The target is the bacterial molybdopterin synthase sulfur carrier subunit, with this sequence: MSTVKFPSVLRANVGGAREVEAGGSTIGEVLDALVAAYPALRDQLFTDEGELNRFVNVYLNGQDVRYLDGPSTPVAAADEVRLLPAMAGGAGEARRTASGETRRSWGDEAWRPAAR

Our starting design is a 66-residue minibinder: SSSEDLIDDIETLRLIRRRMKELRAEIASAASSGNKDALKDGAEILKAYKANEKKYQALVDKEMSD

The two are predicted to dock like this:
């Protein structure tokens, strides 16, 4: 299981935890497991359409997963996952963007929440 | 503990600043290529991260003074 570390602003959404262990062999599976364990994270991490909030960043061992394989990025035991929320950026609001063709923009096909 | 909070918030602040640097480069690229939608999108995200930076700097300052 990997370790997920939460920024201080998300601690209320995870019962005050600084970090948790999460299952999953990819970043997508790890995030799905987090939302399953802590449903209050869903609206912080995902849009109503089930896409990752474009203000949120995910780091695997200090590397931004947008420059790896996004939600398909492999995760091993003892890996560290960090989240960077955009609380001041209106997390949870529906947004449309014309620039969704790079790996930096998470598309529907590259990302599936557990609720799928 | 407050020392664990400080360490966590310093690391979060470092990642926020790294993302802001990347966003500024993305905005410059969008402006150079005439991609107005990417320019507006990048500027909006950068504004949010500037607010995040200010918040986390204040948290770190408070935690260092405690």
């Amino acid at each position: 299981m990997s370790t997920v570390k939460f920024p201080s602003v998300l601690r209320a959404n995870v019962g005050g935890a600084r970090e948790v262990e999460a299952g999953g062999s990819t970043i997508g599976e790890v995030l799905d497991a987090l939302v399953a364990a802590y449903p209050a994270l869903r609206d912080q991490l995902f849009t109503d359409e089930g896409e990752l909030n474009r203000f949120v960043n995910v780091y695997l061992n200090g590397q931004d997963v947008r420059y790896l394989d996004g939600p398909s990025t492999p995760v091993a035991a003892a890996d560290e996952v960090r989240l960077l929320p955009a609380m001041a950026g209106g997390a949870g609001e529906a947004r449309r963007t014309a620039s969704g063709e790079t790996r930096r923009s998470w598309g529907d096909e590259a990302w599936r929440p557990a609720a799928r | 503990s407050s020392s664990e909070d400080l360490i966590d918030d310093i690391e979060t602040l470092r990642l926020i600043r790294r993302r802001m640097k990347e966003l500024r480069a993305e905005i410059a690229s969008a402006a150079s290529s005439g991609n107005k939608d990417a320019l507006k999108d990048g500027a909006e995200i950068l504004k949010a991260y500037k607010a995040n930076e200010k918040k986390y700097q204040a948290l770190v300052d408070k935690e260092m003074s405690d």

Every structure here, and every effect of a sequence change, is computed rather than measured.

We begin with E22D and Y56W. The binder's Glu22, in helix 1, forms a salt bridge with target Arg66 close to target Asp64, while its Tyr56, in helix 2, rests on target Val9 and hydrogen-bonds to that residue's backbone. What the pair produces, in the prediction, is essentially unaltered binding. Trp56 spreads over target Pro7, Val9 and Met87, and Asp22 meets target Tyr67, but binder positions 22 and 26 lose their bridges to Arg66. Gains and losses may cancel, and we keep the starting design.

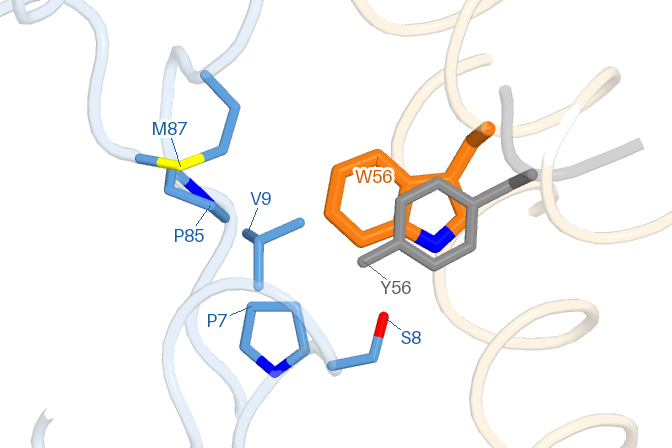
Y56W beside target Pro7, Val9 and Met87, with the old side chain gray, the new one orange and the target's residues blue. Each close-up shows one of several predicted models, with close polar atoms joined by dashes; the text goes by what most predictions agree on, which may be fewer bonds.

Next the binder is altered by D9S and E22K, replacing Asp9, which hydrogen-bonds to target Ser8, and Glu22, the partner of target Arg66. Its predicted grip is thereby loosened. No reliable bound structure emerges, so we can only suspect that lysine repels Arg66, or that serine is too short to stand in for aspartate.

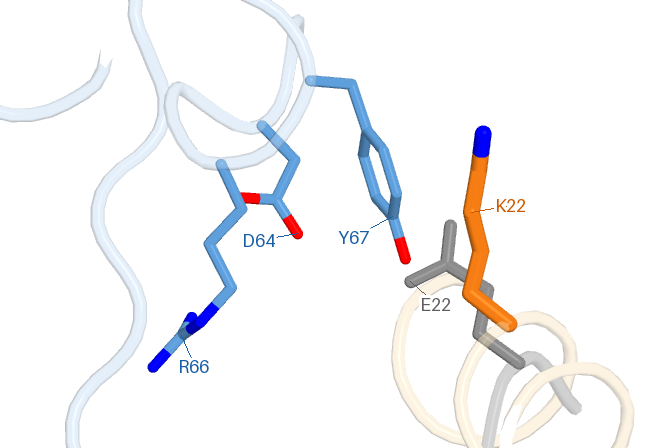
E22K with target Asp64, Arg66 and Tyr67.

Now take R18M and D41Y. The binder's Arg18 lies against target Tyr59 and hydrogen-bonds to the backbone of target Gly62, while its Asp41 pairs with target Arg54. Predicted affinity, with the starting design as reference, decreases. Tyr41 lies against target Arg54 and Trp106, but Met18 finds no lasting partner. A methionine side chain cannot donate that hydrogen bond, which may account for the loss.

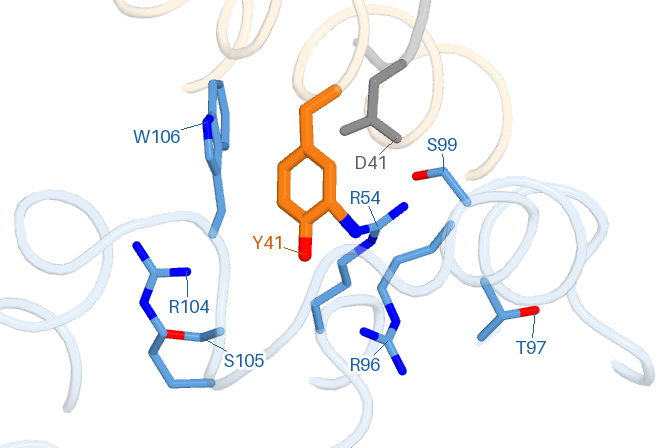
D41Y with target Arg54 and Trp106.

Consider E22F, D41H and A51Q, which replace the acids paired with target Arg66 and Arg54, and an alanine that grazes target Ala88. For this variant, we'd expect weaker binding than for the starting design. Its placement on the target is uncertain, so we have no contacts to explain the loss.

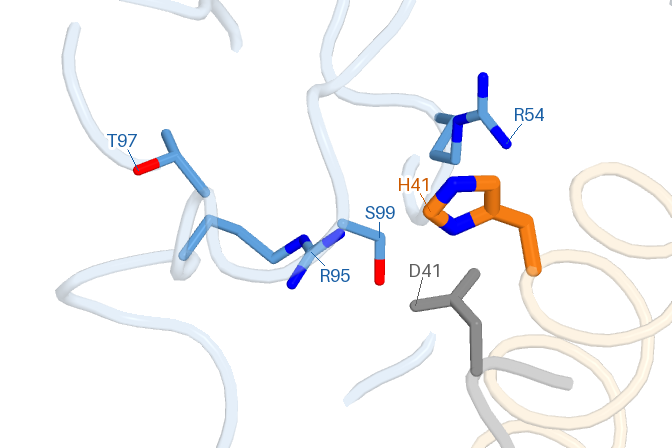
D41H with target Arg54, Arg95, Thr97 and Ser99.

D9L, L15F and I16Y all fall in helix 1. There Asp9 bonds to target Ser8, Leu15 nestles among target Tyr59, Arg82 and Leu84, and Ile16 also touches Leu84. Swap these in and we end up with a far weaker predicted binder. There is no dependable structure to inspect. The rings may be too bulky near Leu84, or the bond to Ser8 may be missed.

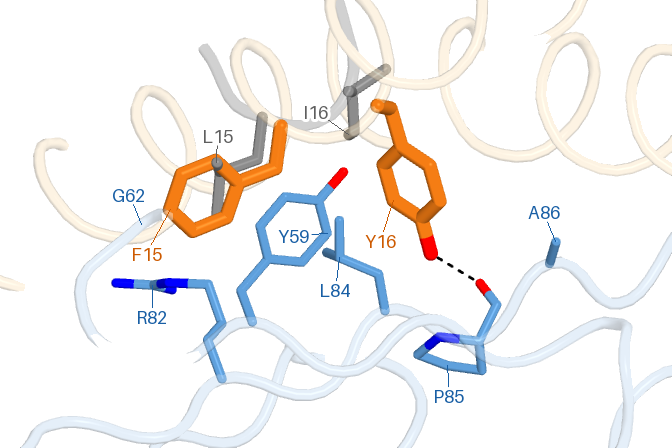
L15F and I16Y with target Tyr59, Arg82 and Leu84.

Now E22D comes with K55F, shortening the glutamate that faces target Arg66 and replacing a lysine that leans on target Val9. If these are engineered in, the target is predicted to find the binder a tighter partner, and this becomes the best design so far. The binder's Phe55 covers target Val9, Ala88 and Gly89, and its Asp22 again meets target Tyr67. An uncharged ring probably suits that small nonpolar patch better than lysine, although neither change is tested alone.

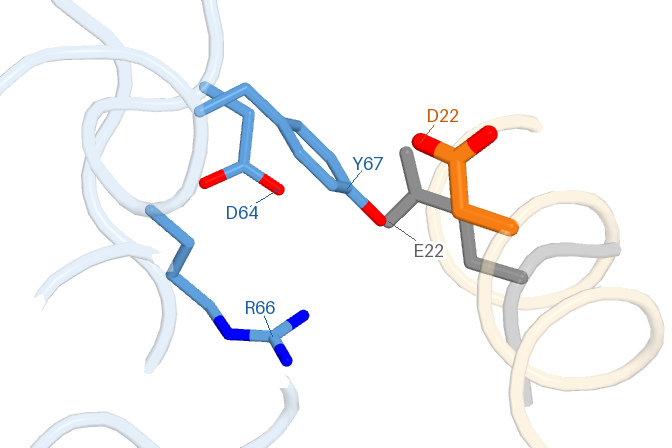
E22D with target Asp64, Arg66 and Tyr67.

To that design we add S29N and I45W. The binder's Ser29 has no regular partner, while its Ile45 sits against the target's own Phe55. What these changes produce is much weaker predicted binding. The binder cannot be placed with confidence, but one possibility is that tryptophan overfills the space isoleucine occupies.

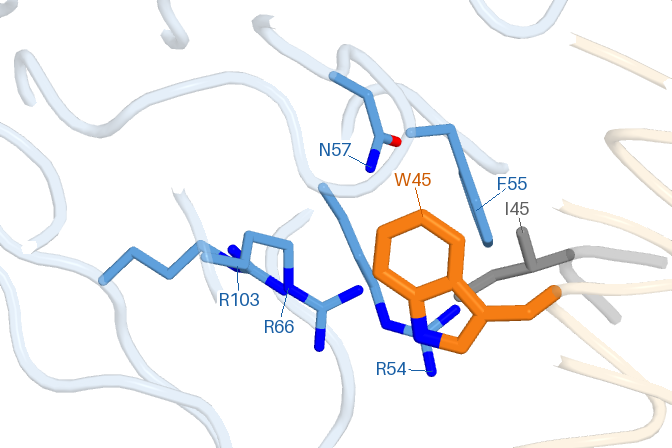
I45W with target Arg54, Phe55, Asn57 and Arg66.

The binder is next altered by D41Y and G42F, in helix 2, where Asp41 bridges to target Arg54 and Gly42 makes no consistent contact. Its predicted grip is tightened, and we carry both changes forward. Tyr41 lies along Arg54, while Phe42 only brushes target Trp111. An aromatic ring can pair well with arginine, and replacing glycine may steady the helix. This also hints that R18M was the trouble when we last saw D41Y.

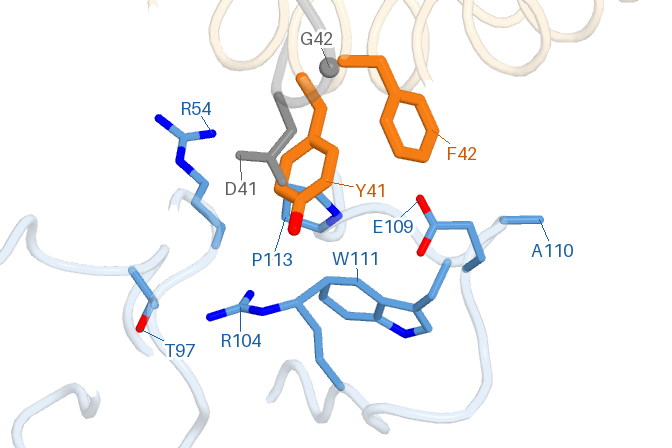
D41Y and G42F with target Arg54 and Trp111.

Take E4D and I45E. The binder's Glu4 forms a salt bridge with target Arg18, and its Ile45 touches target Arg54 and Phe55. Computed affinity, relative to the best design so far, falls sharply. Asp4 hardly reaches the arginine. Glu45 stays against target Phe55 and even gains a salt bridge to target Arg66, but that apparently cannot repay a lost bridge and a charge placed on a hydrophobic surface.

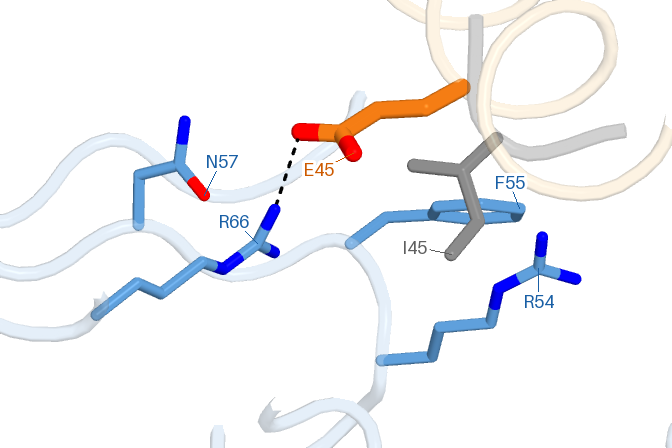
I45E with target Arg54, Phe55 and Arg66.

I16R and Y49F replace binder residues that both touch target Leu84, with Tyr49 also contacting target Phe55 and hydrogen-bonding to its backbone. Here we'd expect weaker binding than for the best design so far. The binder shifts, its Arg16 bonding to the backbone of target Pro85 and Ala86, and its Phe49 leaving target Phe55 for those same residues. The tyrosine hydroxyl may help hold helix 2 in register, though the arginine could also drive the move.

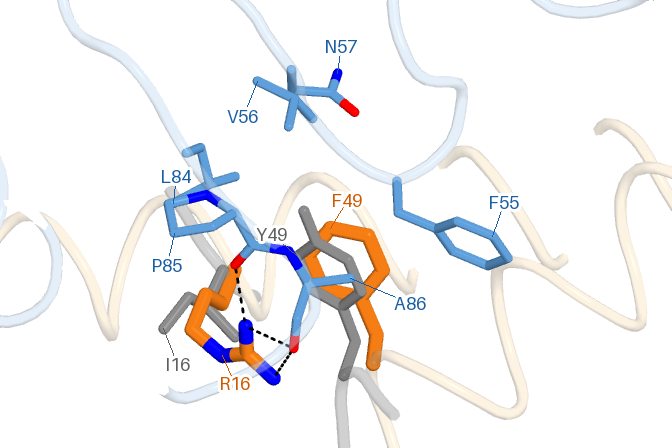
Y49F and I16R with target Phe55, Leu84, Pro85 and Ala86.

Now come R18A and E44R. The binder's Arg18 bonds to the backbone of target Gly62, and its Glu44 pairs with target Arg54. Swap them in and the design ends up a far weaker binder in the prediction. Ala18 merely skims target Tyr59, and Arg44 puts a positive charge beside Arg54. Losing a hydrogen bond and turning attraction into repulsion probably both hurt.

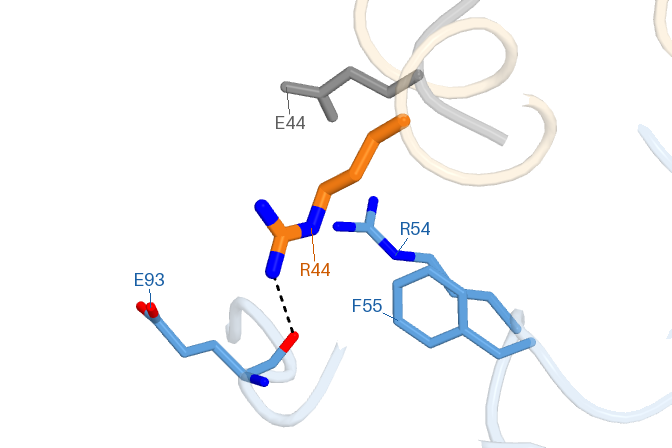
E44R with target Arg54, Phe55 and Glu93.

Consider D8L, S29R and Y56W. In the binder, Asp8 bridges to target Arg11 and Arg18, Ser29 is unengaged, and Tyr56 now bonds to target Ser8 while touching target Val9 and Ala88. With these engineered in, the target is predicted to find much the same partner, so we don't keep them. Leu8 lies against target Lys5 and Arg18, Trp56 against target Pro7 and Val9, and Arg29 stays unengaged. New nonpolar contact seems to balance the polar bonds given up.

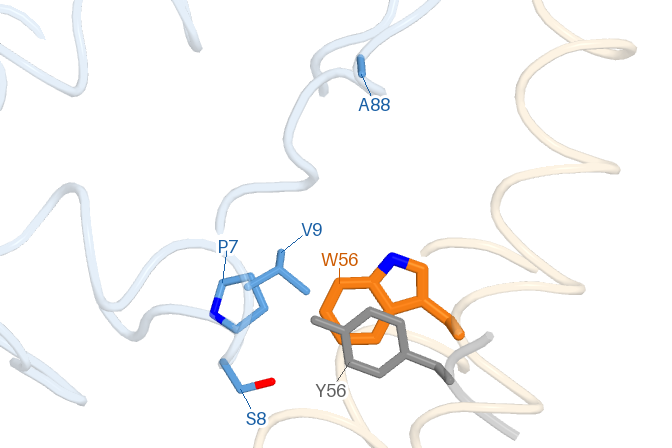
Y56W with target Pro7, Ser8, Val9 and Ala88.

I45L and F55N both lie in helix 2, where the binder's Ile45 touches target Arg54 and Phe55, and its own Phe55 covers target Val9 and Ala88. What they produce is far weaker modelled binding. Leu45 keeps the same neighbors, but the binder's Tyr49 stops resting on target Phe55, and its Asn55 leaves Val9 for target Met87. Uncovering that nonpolar patch is a likely cost, and leucine's different branching may also disturb the fit.

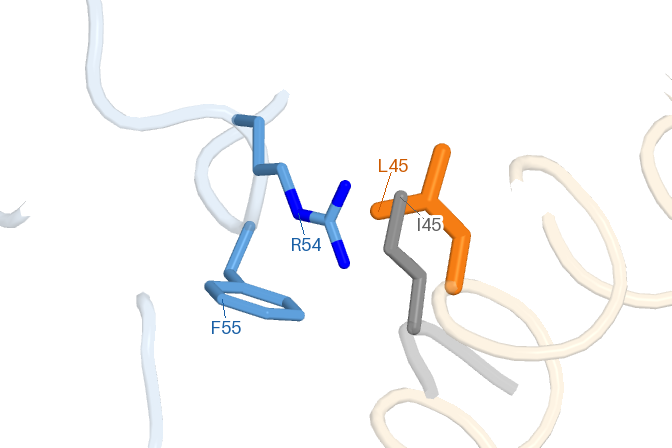
I45L with target Arg54 and Phe55.

The binder is now altered by D22W, E26K and Y56M, replacing the acids that touch target Tyr67 and the tyrosine beside target Ser8 and Val9. Its predicted grip is greatly loosened. The binder moves, with Trp22 against target Tyr67 and Asp108, Lys26 left without a partner, and Met56 touching only target Met87. Losing the hydrogen bond from Glu26 to Tyr67, or the ring at position 56, could contribute, as could the bulk of Trp22.

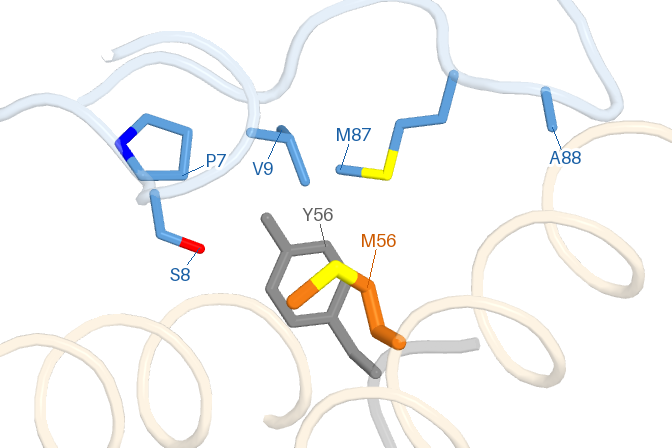
Y56M with target Pro7, Ser8, Val9 and Met87.

Take E4A, D8F and F42A. The binder's Glu4 and Asp8 both pair with target Arg18, Asp8 also with target Arg11, and its Phe42 grazes target Trp111. Predicted affinity, against the best design so far, drops steeply. Neither alanine holds a contact, and the binder settles differently, with Phe8 against target Lys5 and its backbone bonding to target Arg82. Stripping two acids from this basic patch may be more than it tolerates, though the ring at position 42 could matter too.

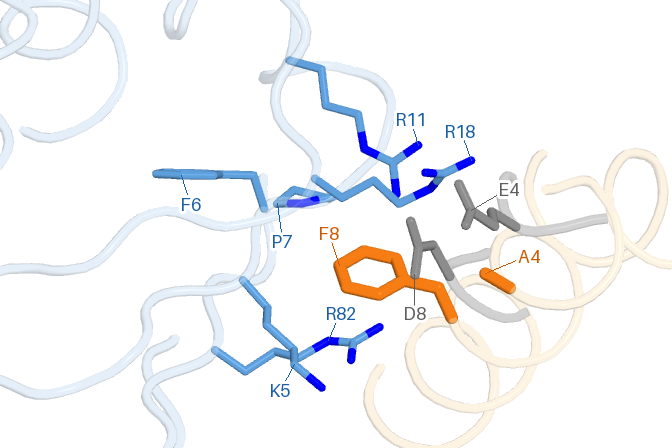
D8F and E4A with target Lys5, Arg11, Arg18 and Arg82.

Next are E11K, I16L and Y41P, at binder residues that lean on target Arg82, Leu84 and Arg54 respectively. For this variant, we'd expect much weaker binding. Lys11 brings a like charge up to Arg82, and Pro41 scarcely reaches Arg54. Leu16 still touches Leu84, but the binder's Leu15 and Tyr49 come away from it. Repulsion, looser packing and proline's tendency to disrupt a helix are all candidates.

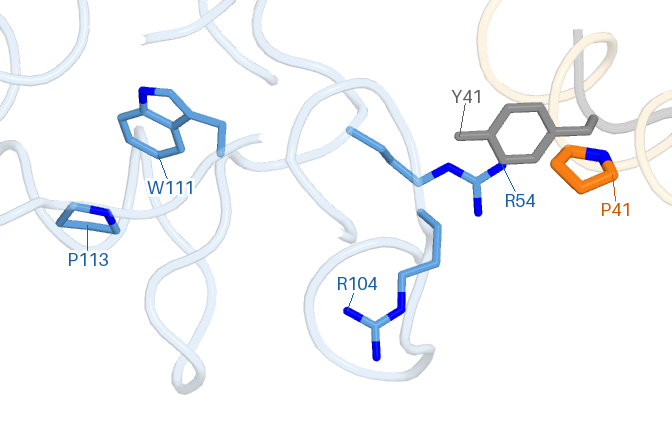
Y41P with target Arg54, Arg104 and Trp111.

D9L and E26M replace binder acids that hydrogen-bond to target Ser8 and Tyr67. Swap them in and we end up with a far weaker predicted binder. Leu9 only skims Ser8, and Met26 turns to target Asp108. New polar contacts appear elsewhere, including a salt bridge from the binder's Arg19 to Asp108, but they seem not to make up for the lost hydrogen bonds.

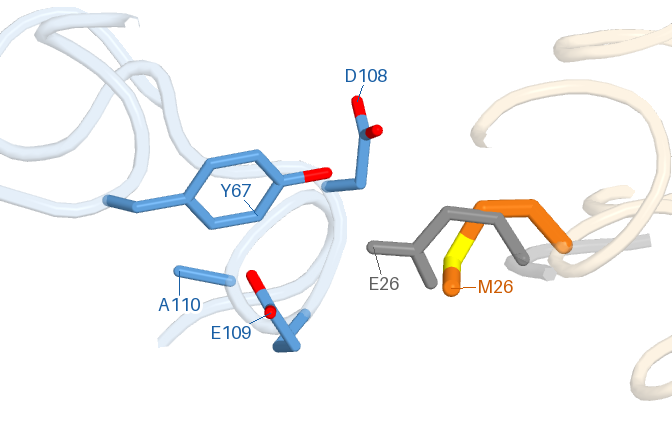
E26M with target Tyr67 and Asp108.

Now consider E4A, N35D and F55K. In the binder, Glu4 bridges to target Arg18, Asn35 sits unengaged in a loop, and Phe55 covers target Val9 and Ala88. If these changes are engineered in, the target is expected to find a looser partner. Ala4 all but loses Arg18, Asp35 remains unengaged, and Lys55 lies on target Met87 instead of Val9. The missing bridge and the missing ring could each explain it.

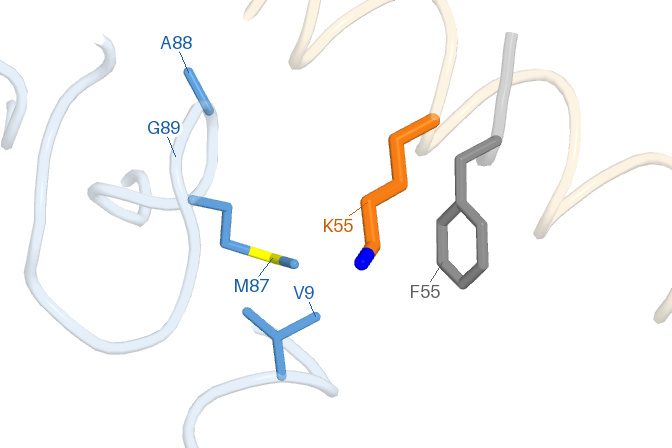
F55K with target Val9, Met87 and Ala88.

D8L and Y56W return, this time with I16T. The binder's Asp8 pairs with target Arg11 and Arg18, its Ile16 rests on target Leu84, and its Tyr56 bonds to target Ser8 beside Val9 and Ala88. What these changes produce is tighter predicted binding, and we keep all three. Leu8 again lies against target Lys5 and Arg18, Thr16 only brushes Leu84, and Trp56 now reaches target Pro85 and Met87 as well as Pro7 and Val9. The same pair made no clear difference alongside S29R, so the smaller threonine may let the tryptophan settle in, though the absence of Arg29 could also count.

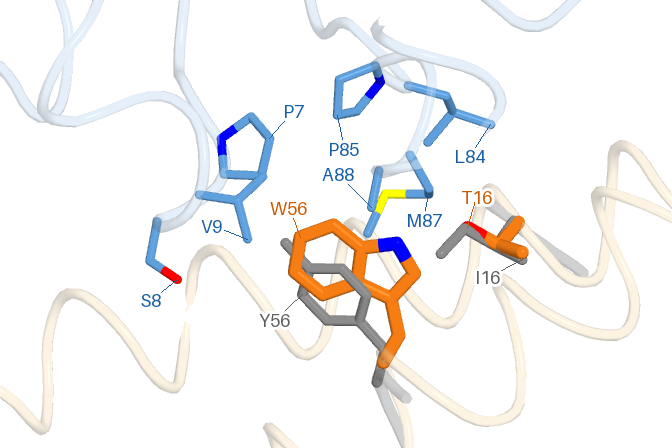
Y56W and I16T with target Pro7, Val9, Leu84, Pro85 and Met87.

That variant is the best overall. It carries D8L, I16T, E22D, D41Y, G42F, K55F and Y56W, has a confidently modelled interface, and is predicted to bind far better than our starting design. Here is its sequence: SSSEDLILDIETLRLTRRRMKDLRAEIASAASSGNKDALKYFAEILKAYKANEKFWQALVDKEMSD

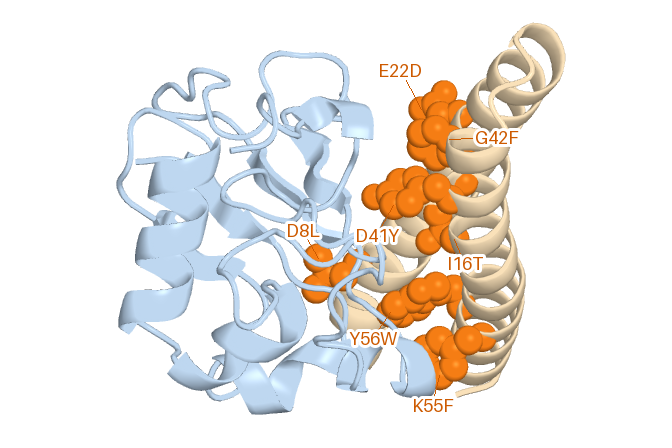
The whole final complex, with the target pale blue, the binder pale orange and the side chains that differ from the start as orange spheres.

So what does this target want from a binder? At the center, the predictions favor nonpolar side chains of the right shape: Leu15 among target Tyr59, Arg82 and Leu84, and Ile45 and Tyr49 on target Phe55, with the tyrosine also bonding to its backbone. They favor aromatic rings at binder positions 55 and 56, over the patch around target Val9 and Met87, and they accept a small threonine at position 16.

Around that center, they favor acids at binder positions 4 and 5 for target Arg18 and at 44 for target Arg54, with Tyr41 alongside, while position 8 can be leucine. They also favor keeping the hydrogen bonds from the binder's Asp9, Arg18 and Glu26 to target Ser8, Gly62 and Tyr67 respectively.

Because the changes came in groups, the warnings are inferences. Still, the predictions argue against positive charges facing the target's arginines, large rings at binder positions 15, 16 and 45, a charge at 45, proline in helix 2, and giving up the rings at 55 and 56.